Engineer: The target is a bacterial thioredoxin-dependent peroxiredoxin: MKPRQKTPNLELNLINDTQWSLHKQEADSFTLLIFYRGLHCPVCKKQLESVKNHLDDLTERGIHVIGISMDTEKRAKKAGEEWDIDELPIGYELSRKTAEEWGLYFSEGISDKEPELFSEPGMFLVNSDGTLYFSSVQSMPFARPSIEDVIKAVDFIKDKDYPARGEA

The starting nanobody, numbered sequentially along its chain, is: QVQLVESGGGLVQAGGSLRLSCAASGSISGVNTIGWYRQAPGKQREVVATSRRSGSTKYADSVKGRFTISRDNDKNTVDLQMNNLKPEDTADYYCRALQFGSYNGVPIYWGQGTQVTVSS

Predicted complex (target, then binder):
Amino acid sequence: MKPRQKTPNLELNLINDTQWSLHKQEADSFTLLIFYRGLHCPVCKKQLESVKNHLDDLTERGIHVIGISMDTEKRAKKAGEEWDIDELPIGYELSRKTAEEWGLYFSEGISDKEPELFSEPGMFLVNSDGTLYFSSVQSMPFARPSIEDVIKAVDFIKDKDYPARGEA
Amino acid sequence: QVQLVESGGGLVQAGGSLRLSCAASGSISGVNTIGWYRQAPGKQREVVATSRRSGSTKYADSVKGRFTISRDNDKNTVDLQMNNLKPEDTADYYCRALQFGSYNGVPIYWGQGTQVTVSS
């Protein structure tokens, strides 16, 4: 999947018991997808806490945000409560097939605290027309883009009408 | 769209009580988080108490045991009962609602505020 191309379908249940669909989003700017590893991941906790703390900034810019994992409903709701991030849309039970369509890496659990299989991090900005603007995918928990950097980038992109890059 | 209007502020003596009310123009039964924030002069706005869709509540450490948040879906109100008030509780108090759904992102709504003054 390359920038400017139509993104795969993505439909999820959220921790507030609503249904969510990427291609039905009416974002004024972007939909920001944040694929995270699951409840077992402290780096994911810090990332999503930072995203929650920037919700007003994201909303002011017309950005729809969602955190997504392969976790069960129970584990996703536990993350919402324990990480104090239940103000974020959190989608759960991401299928392996869908995660593969988004180009995510997978890991098998290496301890009793980890699920048997889970997806590694990914971050995507999707245009309102459902095409890809930006992707960042990691094979490991570290070296993720910060939400502050993403927000600054969105400001530049909108100010300059900067085209999606990486399309060739 | 949800419009929020705060009421119940005023002047109260230290040790006294006030009940703030936040009236919503639309149903709050689907609201994910609704709560009270406050801002003292020259200070940053801070969370006071929140009511979550799960039924859980959270309070700032400075108000635990003294303040109680309650939600009434029939009246579309969220109240803050403030007991044993201290001069440090003097601030403008704001109602904030947050609702995420299928298509509209994370809309956030603020009221215009109600002032609470606690005299020593």

Analyst: All structures and binding outcomes here are computed rather than measured.

Engineer: What does R53→N, in the binder's CDR2, do in the first round?

Analyst: Predicted binding stays about the same. The arginine rests against target N16, hydrogen-bonds to its backbone and forms a salt bridge with target D17. The shorter, neutral asparagine makes no lasting contact, which suggests those interactions add little overall. R53 stays.

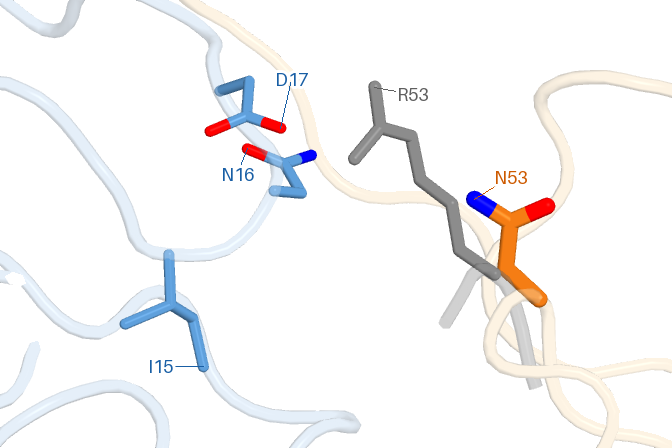
R53→N, with the old side chain in gray, the new one in orange, and target I15, N16 and D17 in blue. In every panel, a dashed line is a polar contact in that particular model; only those that persist from model to model count as bonds in the text.

Engineer: What about R52→K in CDR2 together with Y103→H in CDR3?

Analyst: That is expected to be a stronger binder, and it becomes the working design. Lysine preserves the salt bridges to target D84 and D86. Histidine keeps tyrosine's contacts with target K24 and E26, adds packing against W20 and S21, and hydrogen-bonds to the S21 backbone. Elsewhere, binder T33 gains a hydrogen bond to target E87, while binder R53 and R96 each lose a salt bridge. The smaller ring may fit better, but neither change can be credited alone.

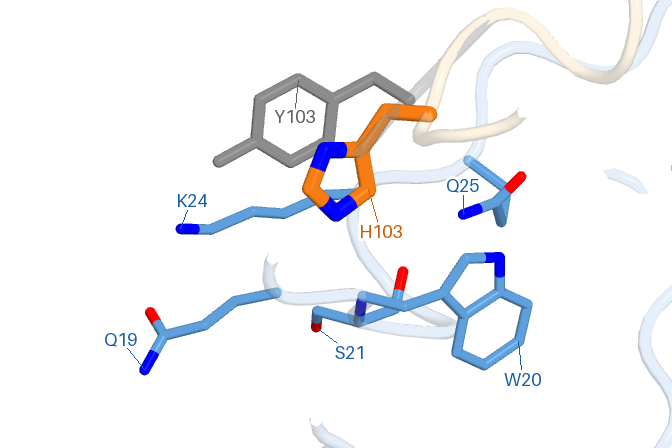
Y103→H beside target Q19, W20, S21, K24 and Q25.

Engineer: And G105→S in CDR3?

Analyst: A much weaker binder is expected, so glycine stays. Its backbone hydrogen-bonds to target H64, whereas the serine variant cannot be placed reliably on the target. The loop may need glycine's small size or unusual backbone freedom.

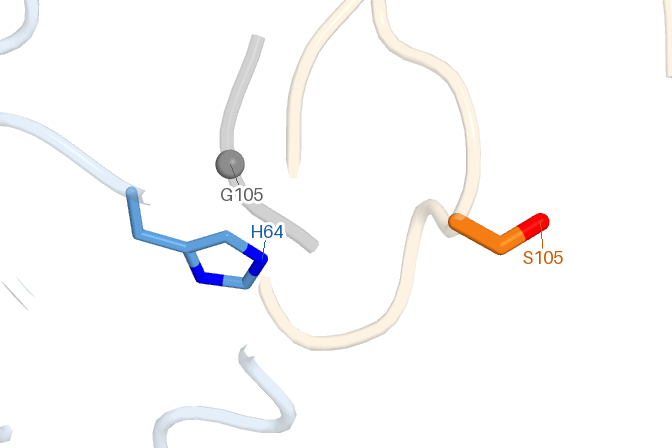
G105→S near target H64, with the variant laid onto the earlier design's pose.

Engineer: How does H103→R fare?

Analyst: It is expected to be a weaker binder. Arginine keeps the backbone bond to target E26 and adds a salt bridge there, but gives up histidine's packing against W20, S21 and K24. It also brings positive charge close to target K24, and those costs plausibly outweigh the new bridge. Histidine remains.

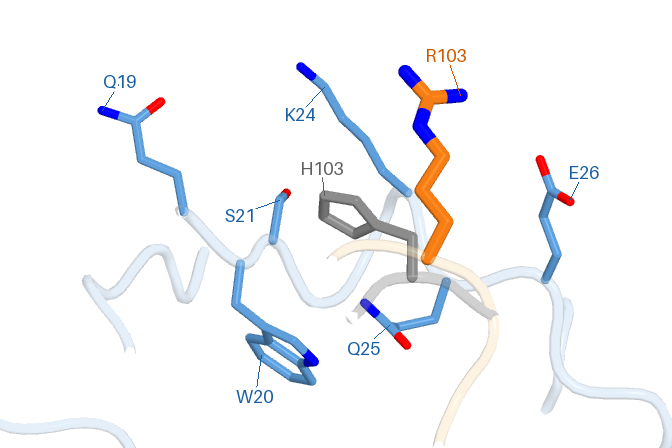
H103→R with target W20, S21, K24 and E26.

Engineer: Suppose T33→K in CDR1 comes with G101→H in CDR3.

Analyst: The prediction is a weaker binder, and neither is kept. Lysine replaces threonine's hydrogen bond to target E87 with a salt bridge. Histidine loses the backbone bond glycine makes to target N16 and finds no stable partner, while binder H103 loses packing against target W20 and S21. The effects of the two changes cannot be separated.

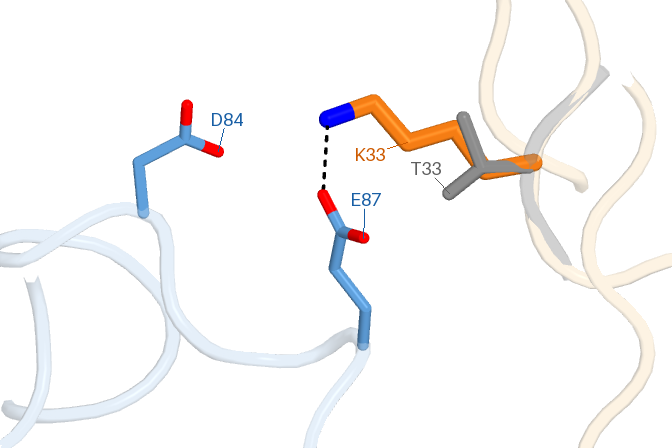
T33→K near target D84 and E87.

Engineer: What happens with S102→Q in CDR3?

Analyst: This variant is expected to bind more weakly, so serine stays. Serine only grazes target W20 and Q25, while the longer glutamine lies against T18 and Q19 and forms hydrogen bonds with Q19 and Q25. However, binder G101 loses its bond to target N16, and binder H103 comes off target W20. The new contacts may come at the neighbors' expense.

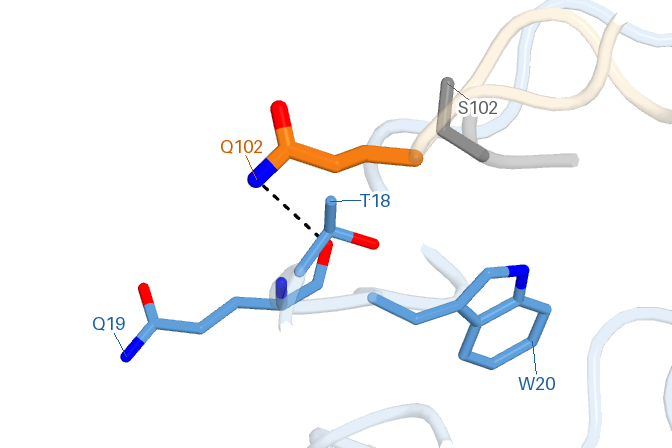
S102→Q alongside target T18, Q19 and W20.

Engineer: And S102→K with I108→A, both in CDR3?

Analyst: Together they are expected to give a far weaker binder and are dropped. Where serine touches lightly, lysine offers only a backbone hydrogen bond to target Q25. Alanine loses isoleucine's packing against L55 and D56 on a target helix. Losing that nonpolar bulk is a likely cost, though this round does not isolate it.

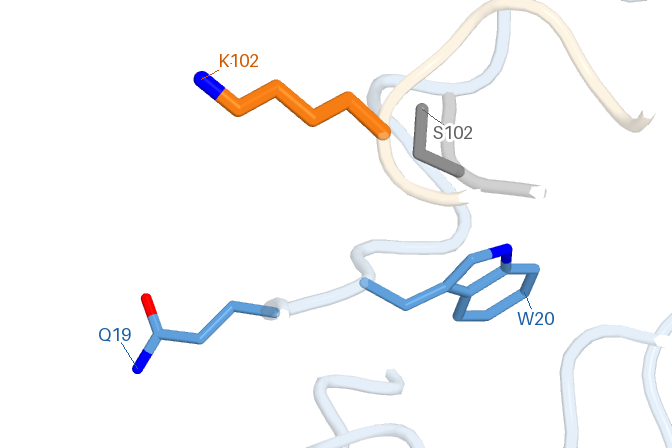
S102→K next to target Q19 and W20.

Engineer: What does R96→I, at the base of CDR3, do?

Analyst: Predicted binding is much weaker. Arginine forms a salt bridge with target D56, which a nonpolar isoleucine cannot replace. No dependable bound arrangement emerges for the variant, so the importance of that charge pair is an inference. R96 is retained.

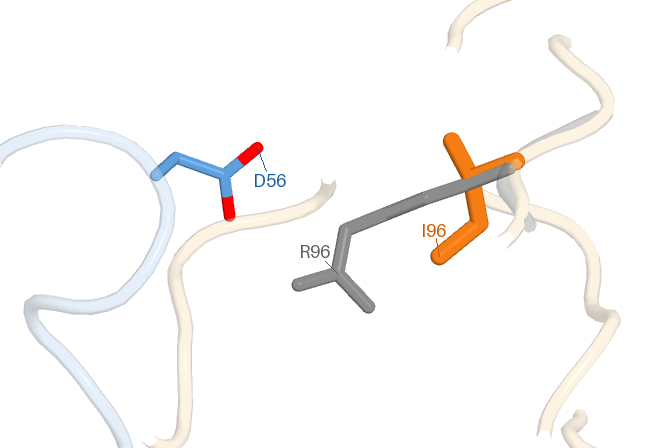
R96→I near target D56, with the variant superimposed on the earlier design's pose.

Engineer: How about N32→H in CDR1?

Analyst: A stronger binder is expected, and H32 joins the working design. Asparagine only brushes target D86 and E87. Histidine packs against both and hydrogen-bonds to the side chain and backbone of D86. Its larger, polar ring seems well suited to reaching this acidic loop.

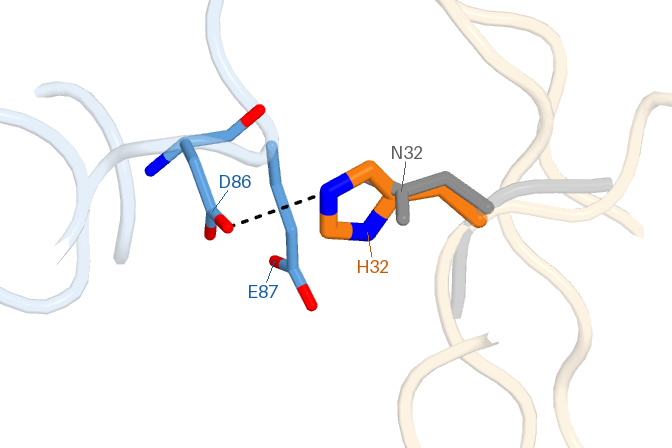
N32→H beside target D86 and E87.

Engineer: What follows from K52→G in CDR2?

Analyst: It is expected to be a far weaker binder, so lysine stays. Glycine has no side chain to bridge to target D84 and D86, and binder H32 also loses its bond to the D86 side chain. Since arginine and lysine both make those bridges, the position appears to need a long, positive residue.

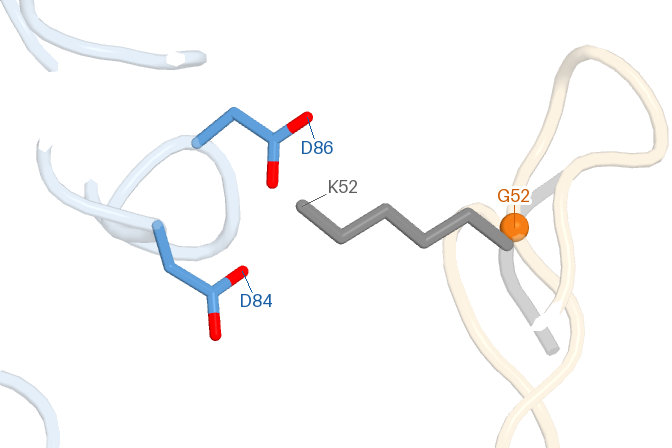
K52→G with target D84 and D86.

Engineer: And N104→Q in CDR3?

Analyst: Expected binding is essentially unchanged. Asparagine skims target H64, and glutamine forms a hydrogen bond to it through its own backbone. Binder H32 meanwhile loses a bond to target D86, and binder H103 its packing against target S21, perhaps cancelling the gain. N104 remains.

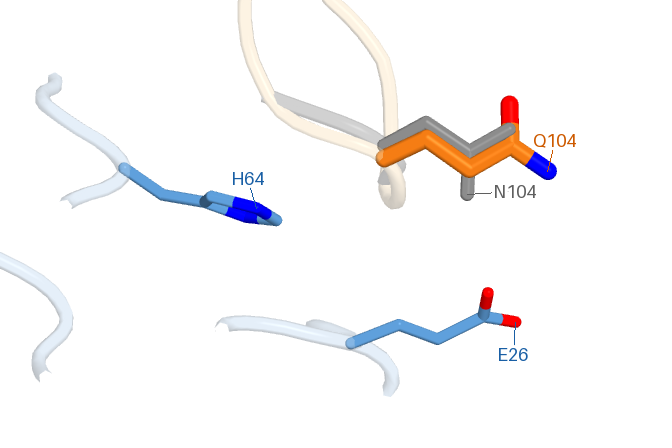
N104→Q near target E26 and H64.

Engineer: What if N104→Q is combined with G105→S?

Analyst: That pair is expected to make a much weaker binder and is set aside. The original residues both lie by target H64, but the variant's placement is too uncertain to assign contacts. Serine is the likely cause, since it does similar damage alone while glutamine alone is tolerated.

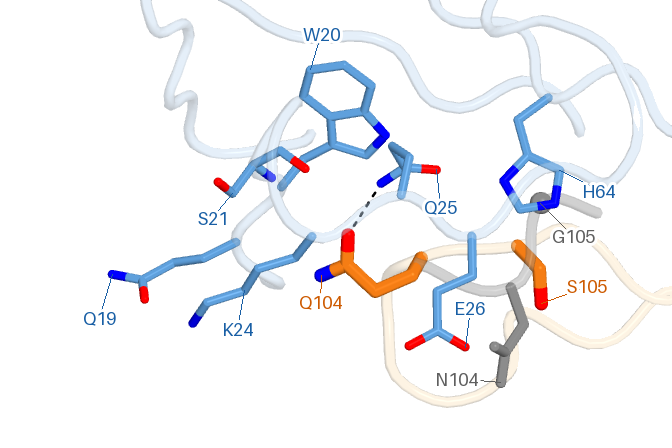
N104→Q and G105→S with target residues including W20, K24, E26 and H64.

Engineer: And N104→Q with Q99→E, also in CDR3?

Analyst: Binding is predicted to be about level, so neither carries forward. Position 99 has no persistent target contact as either residue, and Q104 only grazes target E26 and H64. Binder F100 gains packing against target L14, L88 and P89, while binder H32 and G105 lose hydrogen bonds, which may balance out.

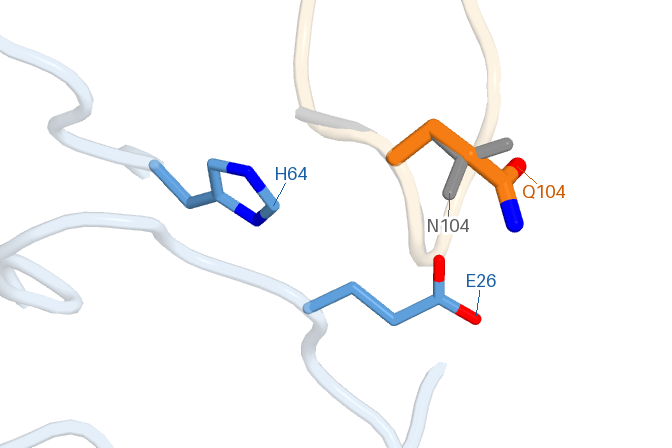
N104→Q beside target E26 and H64.

Engineer: How do T33→G and G105→N do together?

Analyst: The expected result is a far weaker binder, and both are discarded. Glycine removes threonine's hydrogen bond and packing with target E87. Asparagine leans on target H64 in place of the backbone bond, and the nanobody shifts on the target. This fits a need for glycine at 105, although the loss at 33 may contribute too.

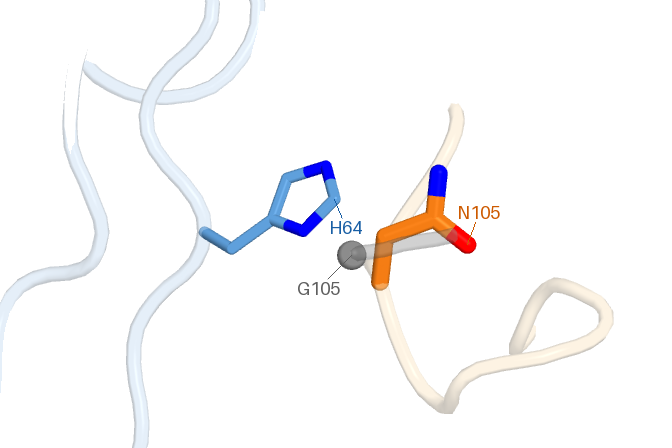
G105→N next to target H64.

Engineer: What about P107→A in CDR3?

Analyst: It is expected to be a stronger binder and becomes the working design. Neither residue holds a contact with the target, so direct interactions do not explain it. Binder F100 leaves target N16 and packs against E87, L88 and P89, while binder H32 loses a bond to target D86 and binder H103 leaves target W20. Removing proline's backbone constraint may let the loop settle more favorably.

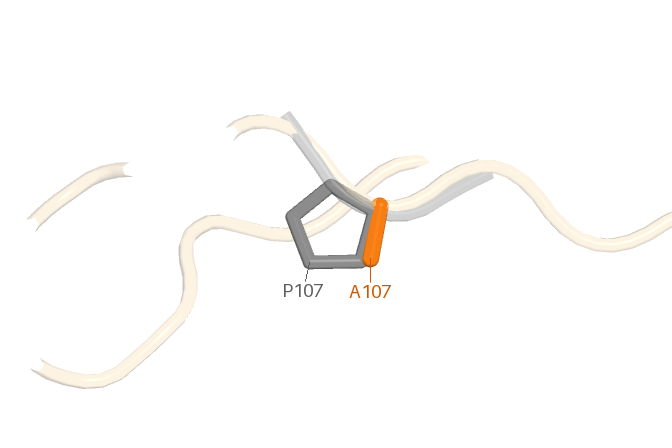
P107→A, with no target residue close enough to be drawn.

Engineer: What does Q99→E do alone?

Analyst: It makes no appreciable difference to predicted binding. Neither glutamine nor glutamate engages the target steadily, so the added charge seems to have little to act on. Q99 stays.

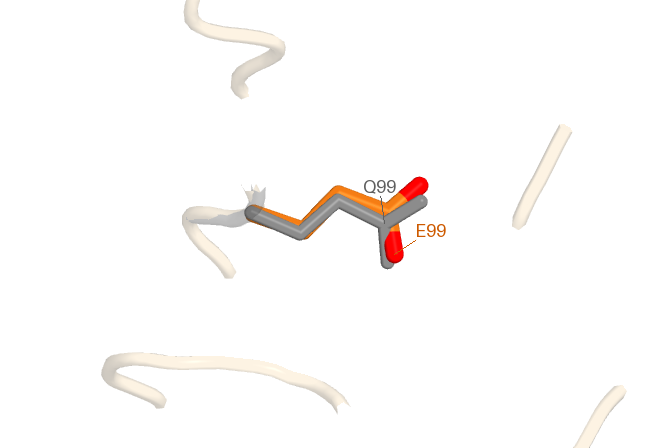
Q99→E, with no target residue near enough to appear.

Engineer: And H103→N with I108→W?

Analyst: A much weaker binder is predicted, so neither is adopted. Histidine now rests against target K24 with a backbone bond to Q25, and asparagine merely brushes that area. Tryptophan still packs against target L55 and T59 and trades packing against D56 for a hydrogen bond. However, the binder's framework residue W110 loses its hold on D56, and binder V106 comes off T59. The bulky ring may displace its neighbors, but either change could be responsible.

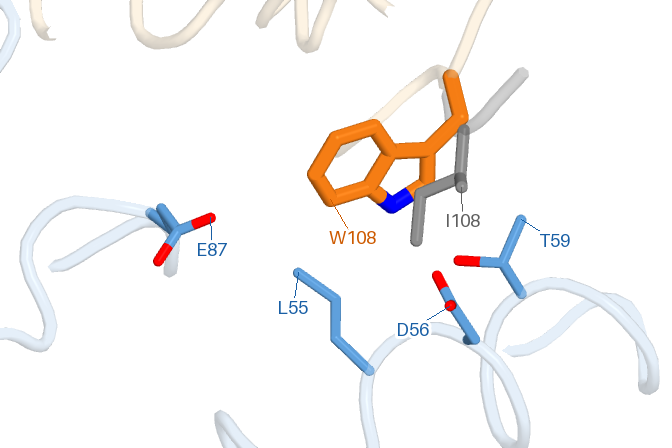
I108→W with target L55, D56, T59 and E87.

Engineer: How does N104→W fare?

Analyst: It is expected to be a far weaker binder, and asparagine stays. In the working design, N104 now sits against target L14 and hydrogen-bonds to N16, T18 and the Q19 backbone. Tryptophan adds packing against target T18 and W20 but loses the N16 bond, and binder V106 and I108 both lose contact with target T59. Accommodating the large ring may pull the loop from that helix.

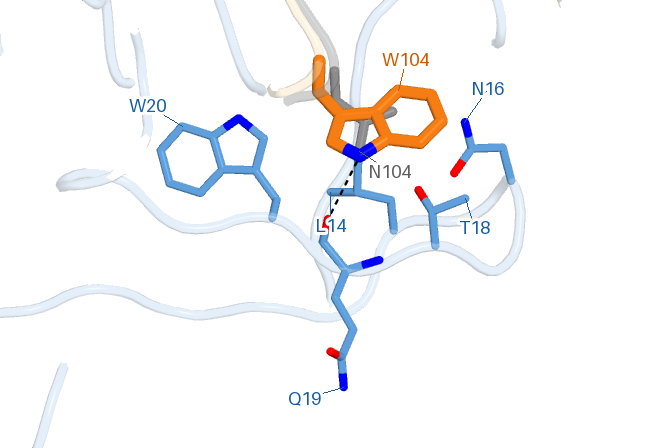
N104→W among target L14, N16, T18, Q19 and W20.

Engineer: Which design is best overall?

Analyst: The one carrying N32→H, R52→K, Y103→H and P107→A. It is expected to be a much stronger binder than the start, and its interface is modelled with confidence: QVQLVESGGGLVQAGGSLRLSCAASGSISGVHTIGWYRQAPGKQREVVATSKRSGSTKYADSVKGRFTISRDNDKNTVDLQMNNLKPEDTADYYCRALQFGSHNGVAIYWGQGTQVTVSS

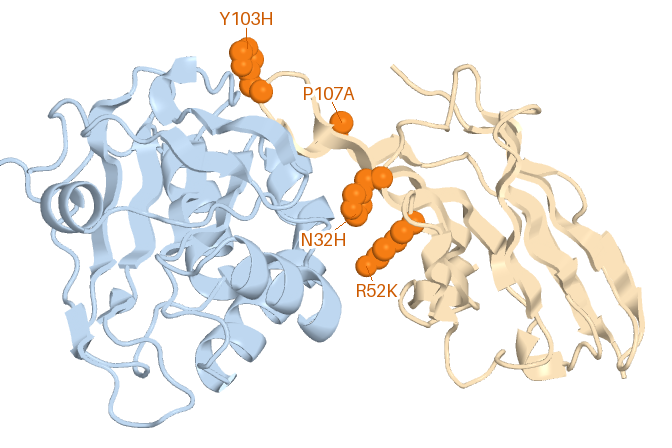
The final complex, with the target pale blue, the binder pale orange and side chains that differ from the start as orange spheres.

Engineer: What does this target want from a binder?

Analyst: The predictions favor positive and polar side chains facing its acidic residues. Binder K52 pairs with target D84 and D86, binder K58 with D84, and binder R96 with target D56. A histidine at binder 32 covers target D86 and E87, with binder T33 hydrogen-bonding to E87 beside it.

They also favor nonpolar packing from CDR3, with binder F100 against target L88 and P89, and binder V106 and I108 against the helix bearing L55 and T59. Support for F100, V106 and K58 comes from contacts alone, since none is varied. The loop does best with histidine at 103, a modest amide at 104, glycine at 105 and alanine in place of proline at 107. The changes at binder 53 and 99 matter little.

The predictions argue against removing the positive charge at binder 52 or 96, adding a side chain at 105, placing arginine at 103 near target K24, or putting tryptophan at 104. Shrinking or enlarging I108 also looks risky, though that evidence comes only from paired changes.